Biochemist: The target is the toxin-antitoxin biofilm protein TabA from Vibrio: MYIGNVNELSFTQVLHPKIREIFSTVQACLETSTAEGRYEVEGDNAFFMVVSDHTHPGDERIPECHRQYLDIQWLLEGDESYGVGIETFQNIDDDQFDEKDIAFSRQVKDERYVTLSRGDFIVFYPGQPHRPLVAPHDMPGPIKKVIVKINKDILQ

The starting nanobody is: QVQLQESGGGLVQPGGSLRLSCAASGRLSLDMTISWFRQAPGKEREFVATAYTLGGYTFYADSVQGRFTVSRDNAKNTVYLQMNSLKPEDTAVYYCAIREKSSGEIYEDYWGQGTQVTVSS

Structural biologist: All structures and effects here come from computation, not from experimental measurement.

Biochemist: Numbering each chain sequentially, what happens with Tyr52→Asn in CDR2 plus Ser102→Asp and Glu105→Leu in CDR3?

Structural biologist: Predicted binding is essentially unchanged, so the starting design remains the current lead. Asn52 trades the target's His56 for its Glu60, and Asp102 forms a salt bridge with target Lys100. Glu105 sits near the target's like-charged Glu64 and Asp71, whereas Leu105 nestles against its Phe47 and Tyr69. But the pose shifts and CDR2 loses backbone hydrogen bonds to Glu60, perhaps cancelling the gains.

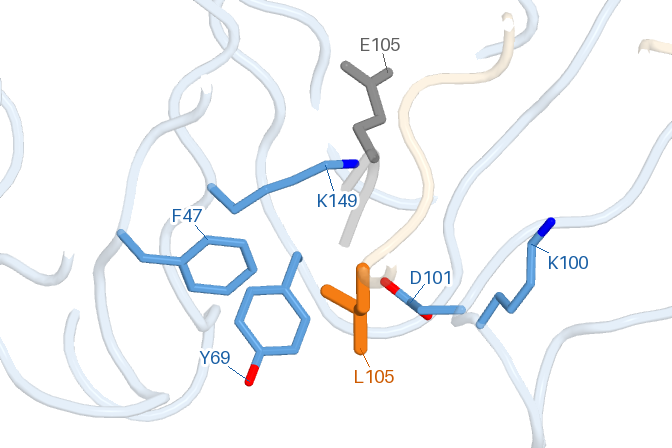
Glu105→Leu near target Phe47, Tyr69 and Lys100, with the old side chain gray, the new one orange and target residues blue. Each close-up shows one of several predicted models, with close polar atoms joined by dashes; a bond that most other predictions lack is treated as absent in the text.

Biochemist: What about Asp31→Asn in CDR1, with Leu54→Lys in CDR2 and Glu105→Tyr?

Structural biologist: This variant is predicted to diminish binding. It yields no reliable pose, so only the old contacts offer clues. Asn31 lacks the charge that pairs Asp31 with target Arg61, and lysine replaces a leucine resting on target Glu60 and Ile62. No single swap can be blamed.

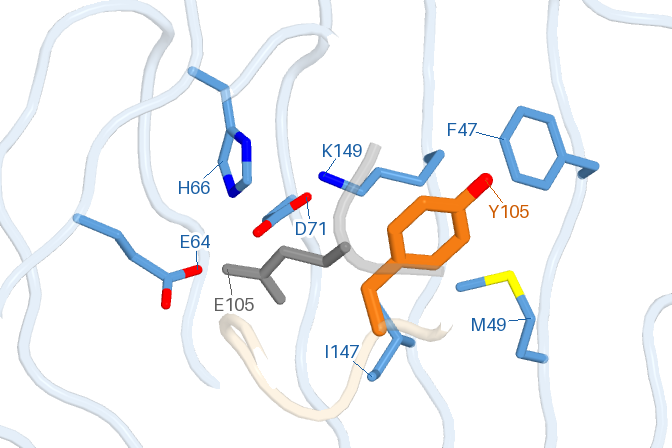
Glu105→Tyr beside target Phe47, Glu64 and Asp71.

Biochemist: And Tyr52→Arg alone?

Structural biologist: The swap is predicted to diminish binding, and the docking becomes uncertain. Tyr52 lies against the target's His56, and a flexible, charged arginine may be a poor substitute for that ring.

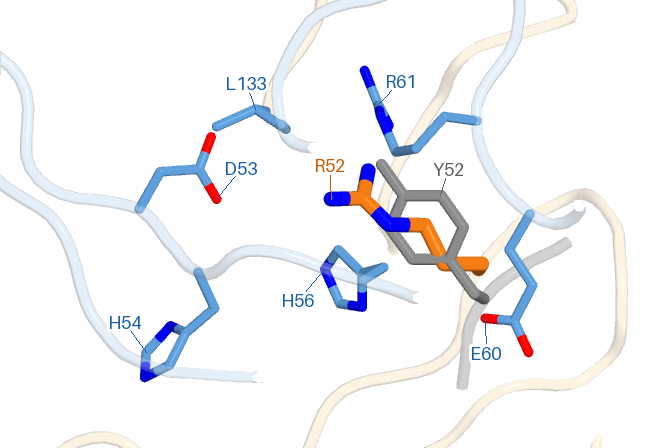
Tyr52→Arg near target His56, Glu60 and Arg61.

Biochemist: How does Leu30→Asn in CDR1 fare?

Structural biologist: It is expected to diminish binding, with no trustworthy complex emerging. Leu30 leans on target Ile62 and Phe104 and makes a backbone hydrogen bond to target Asp94. Polar asparagine probably suits that greasy patch poorly.

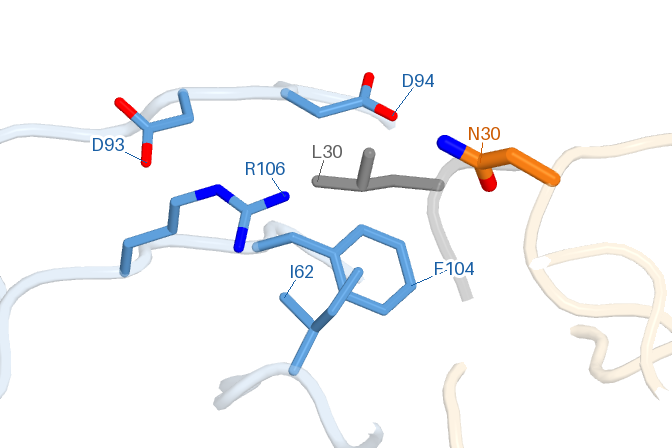
Leu30→Asn beside target Ile62, Asp94 and Phe104.

Biochemist: What does Lys101→Leu do in CDR3?

Structural biologist: Predicted binding diminishes. Lys101 forms a salt bridge with target Glu64, though it also sits near the target's positive Arg61. Leucine may surrender that bridge without offering anything in return, but the pose is too uncertain to tell.

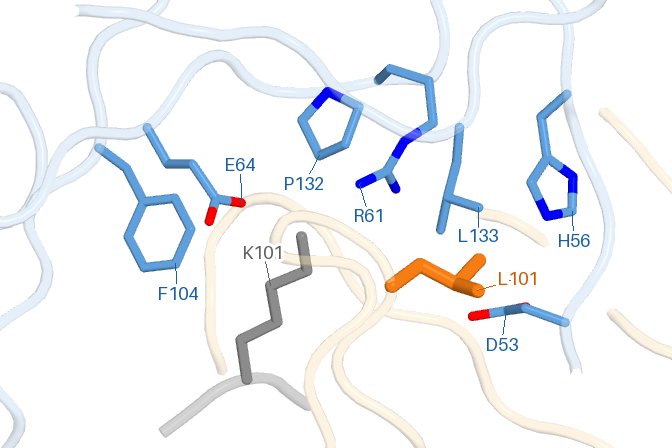
Lys101→Leu, overlaid near target Asp53, Arg61 and Glu64.

Biochemist: Suppose Leu30→Phe, Tyr52→Arg and Glu105→Asp come together?

Structural biologist: They are predicted to diminish binding, and no clear pose results. The arginine is already unfavorable alone, and Asp105 keeps a negative charge at a position near target Glu64 and Asp71. Phenylalanine's own effect cannot be separated out.

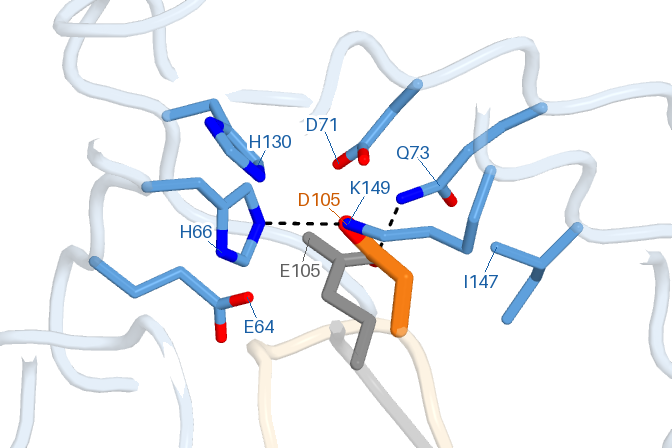
Glu105→Asp near target Glu64, His66 and Asp71.

Biochemist: What about Leu54→Ile?

Structural biologist: Even this conservative swap is predicted to diminish binding, leaving the placement doubtful. Leu54 touches target Glu60 and Ile62, and its backbone hydrogen-bonds to Glu60. Isoleucine branches closer to the backbone, which might disturb that arrangement.

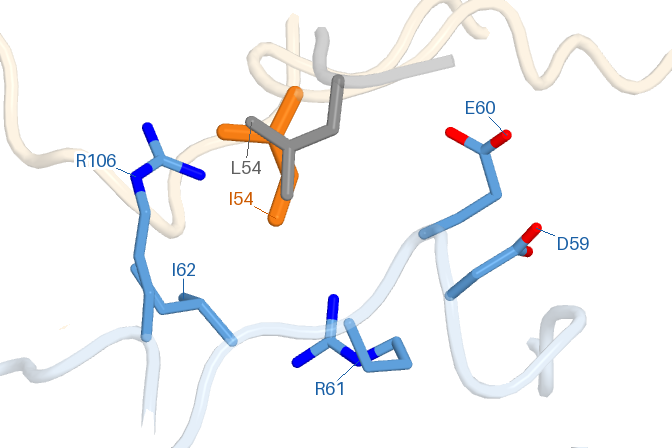
Leu54→Ile beside target Glu60, Arg61 and Ile62.

Biochemist: And Arg27→Pro in CDR1?

Structural biologist: Binding is expected to diminish, with no dependable pose. Arg27 only grazes target Asp95, Gln96 and Glu99, so its contacts explain little. Proline may constrain the loop, or the charge may matter near those acids.

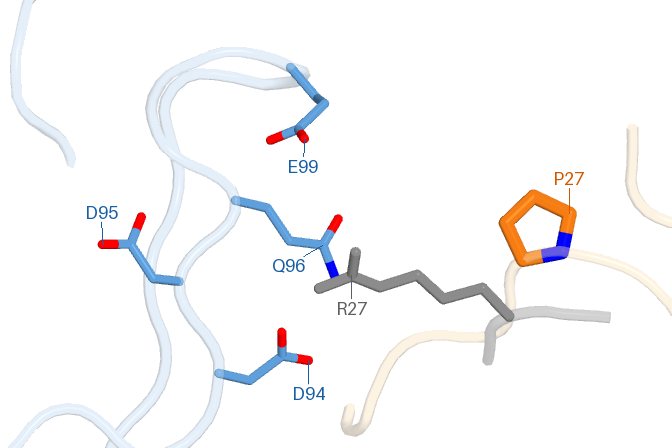
Arg27→Pro near target Asp95, Gln96 and Glu99.

Biochemist: How about Tyr52→Gln and Phe59→Thr in CDR2, with Glu105→Gln?

Structural biologist: The combination is predicted to diminish binding and has no settled pose. Gln105 removes a potentially repulsive charge, but the ring against target His56 also goes, as does Phe59, which has no consistent target contact. The cause is unresolved.

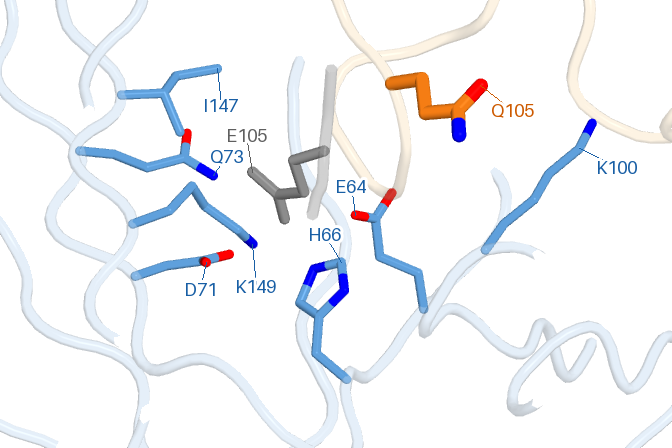
Glu105→Gln, overlaid near target Glu64, His66 and Asp71.

Biochemist: What follows from Ser29→Tyr in CDR1?

Structural biologist: The prediction is diminished binding, without a credible docking. Ser29 just brushes target Asp94, Gln96 and Phe104. A bulky ring might not fit there, though such light contacts are weak evidence.

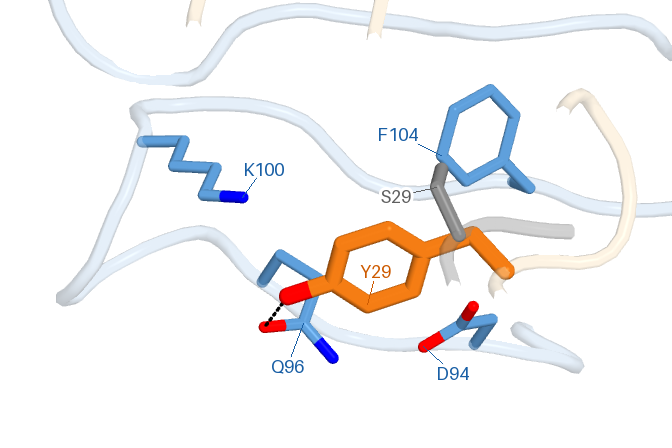
Ser29→Tyr near target Asp94, Gln96 and Phe104.

Biochemist: And Phe59→Tyr with Lys101→Gln and Tyr107→Asp?

Structural biologist: Together they are predicted to diminish binding, and the complex is poorly defined. Gln101 cannot keep the salt bridge to target Glu64, and Asp107 puts a charge where tyrosine covers the target's hydrophobic Val51. Either could contribute, and Tyr59's part is unknown.

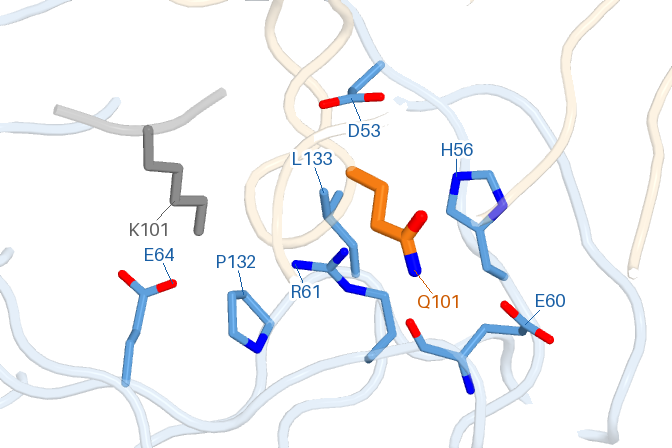
Lys101→Gln, overlaid near target Asp53, Arg61 and Glu64.

Biochemist: What does Gly104→Leu do in CDR3?

Structural biologist: It is predicted to boost binding, and this variant becomes the current lead. Gly104 hardly reaches the target, whereas Leu104 settles against target Tyr69, Lys100 and Asp101 and makes a backbone hydrogen bond to target Arg38. Its neighbors gain too: the binder's Ser103 meets target His66, and its Ile106 meets target Gly37 and Val51. Leucine seems to fill unused space and help seat the loop.

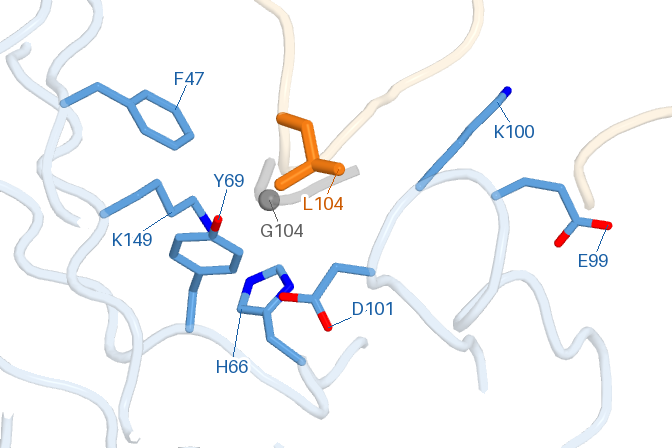
Gly104→Leu among target Tyr69, Lys100 and Asp101.

Biochemist: With Leu104 carried forward, what about Ser102→Asn?

Structural biologist: That is predicted to diminish binding sharply, and no convincing pose remains. Ser102 rests on target Lys100 in the starting design. Size alone is an unlikely explanation, since the similarly sized aspartate appears in a tolerated triple swap. Asparagine lacks that charge, but the contacts don't account for so large a drop.

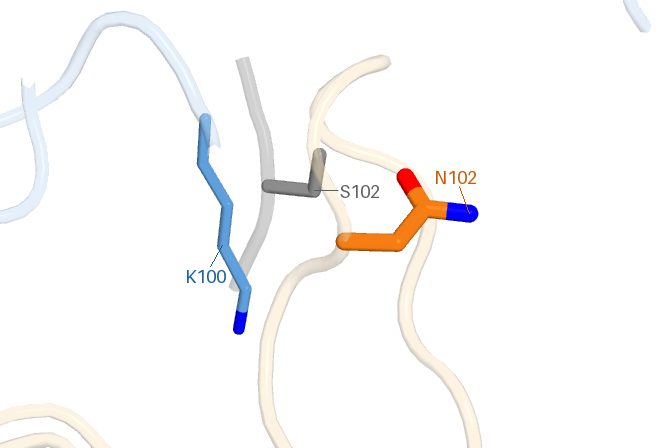
Ser102→Asn beside target Lys100.

Biochemist: And Leu54→Val on the current lead?

Structural biologist: This swap is expected to diminish binding. Valine still touches target Glu60 and Ile62, but the backbone hydrogen bond to Glu60 disappears, and the binder's Glu108 loses contact with target Lys100. Together with isoleucine, this suggests that branching near the backbone suits position 54 poorly.

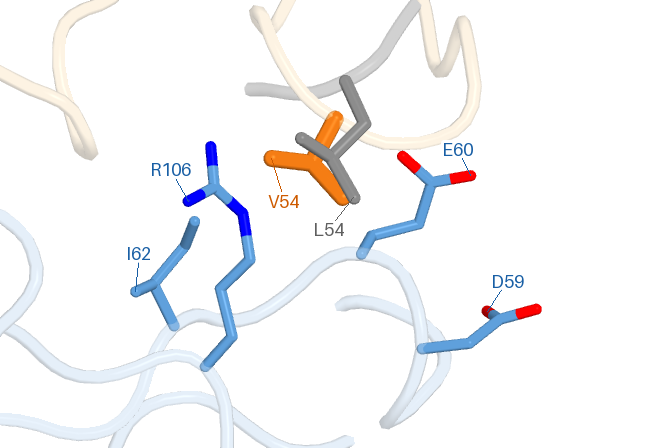
Leu54→Val beside target Glu60 and Ile62.

Biochemist: What does Tyr52→Arg do with Leu104 present?

Structural biologist: Predicted binding diminishes greatly against the current lead, again with an uncertain pose. The CDR3 gain apparently cannot compensate for putting arginine where the ring meets target His56.

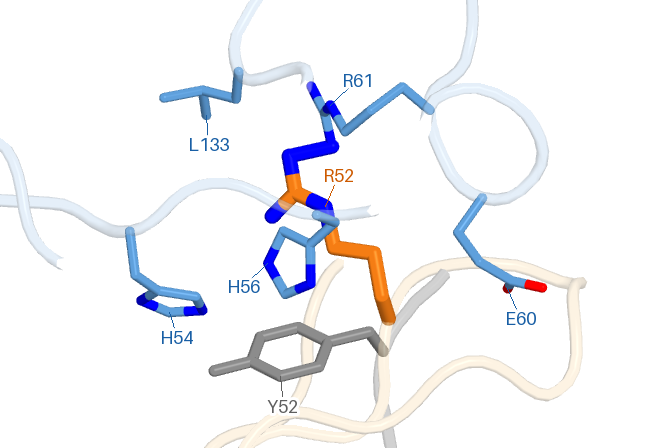
Tyr52→Arg near target His54, His56 and Arg61.

Biochemist: What about Tyr57→Arg in CDR2, with Lys101→Tyr and Tyr107→Trp in CDR3?

Structural biologist: This variant is predicted to boost binding greatly and becomes the current lead. Arg57 keeps tyrosine's contacts with target Pro57 and Glu60, adding salt bridges to target Asp59 and Asp138 and a backbone hydrogen bond to Glu60. Tyr101 gives up the Glu64 bridge but escapes the repulsion from Arg61, hydrogen-bonding to target Asp53 and lying against target Leu133. So lysine is replaceable here, perhaps because tyrosine finds new partners.

Tyr107 hydrogen-bonds to target Asp53 in the previous lead, while the larger Trp107 spreads over target Val51, Asp53 and Ile147. CDR1 pays a price, losing Leu30's hold on target Phe104, its hydrogen bond to target Asp94, and Asp31's bridge to target Arg61. The credit belongs to the three swaps jointly.

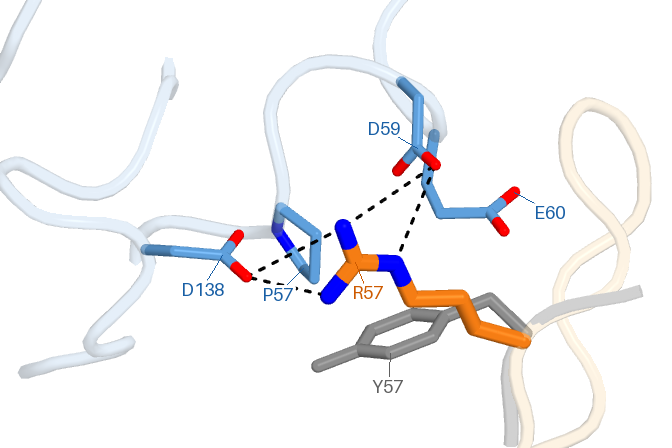
Tyr57→Arg, overlaid among target Pro57, Asp59, Glu60 and Asp138.

Biochemist: Which design is best overall?

Structural biologist: The one carrying Tyr57→Arg, Lys101→Tyr, Gly104→Leu and Tyr107→Trp. Its modelled interface is confident, and its predicted binding is far better than the start's: QVQLQESGGGLVQPGGSLRLSCAASGRLSLDMTISWFRQAPGKEREFVATAYTLGGRTFYADSVQGRFTVSRDNAKNTVYLQMNSLKPEDTAVYYCAIREYSSLEIWEDYWGQGTQVTVSS

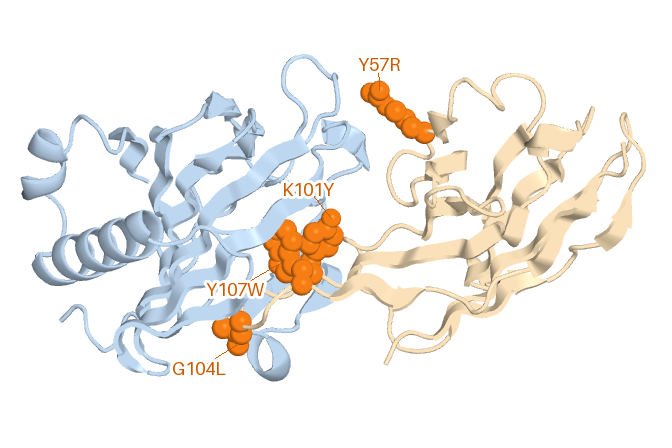
The final complex, with the target pale blue, the binder pale orange and changed side chains as orange spheres.

Biochemist: So what does this target want from a binder?

Structural biologist: The predictions favor a CDR2 that grips target Glu60 through backbone hydrogen bonds, with leucine at binder position 54 and tyrosine at 52 against target His56. In CDR3 they favor leucine at 104 against target Tyr69 and Lys100. As a set, they also favor a positive side chain at 57 for target Asp59 and Asp138, and aromatics at 101 and 107 around target Asp53, Leu133, Val51 and Ile147. In CDR1, Leu30 supplies hydrophobic contact with target Ile62.

At the binder's positions, they argue against arginine at 52, valine or isoleucine at 54, asparagine at 30 or 102, leucine at 101, proline at 27 and tyrosine at 29. Most of those variants lack a reliable pose, so the reasons are less certain than the preferences.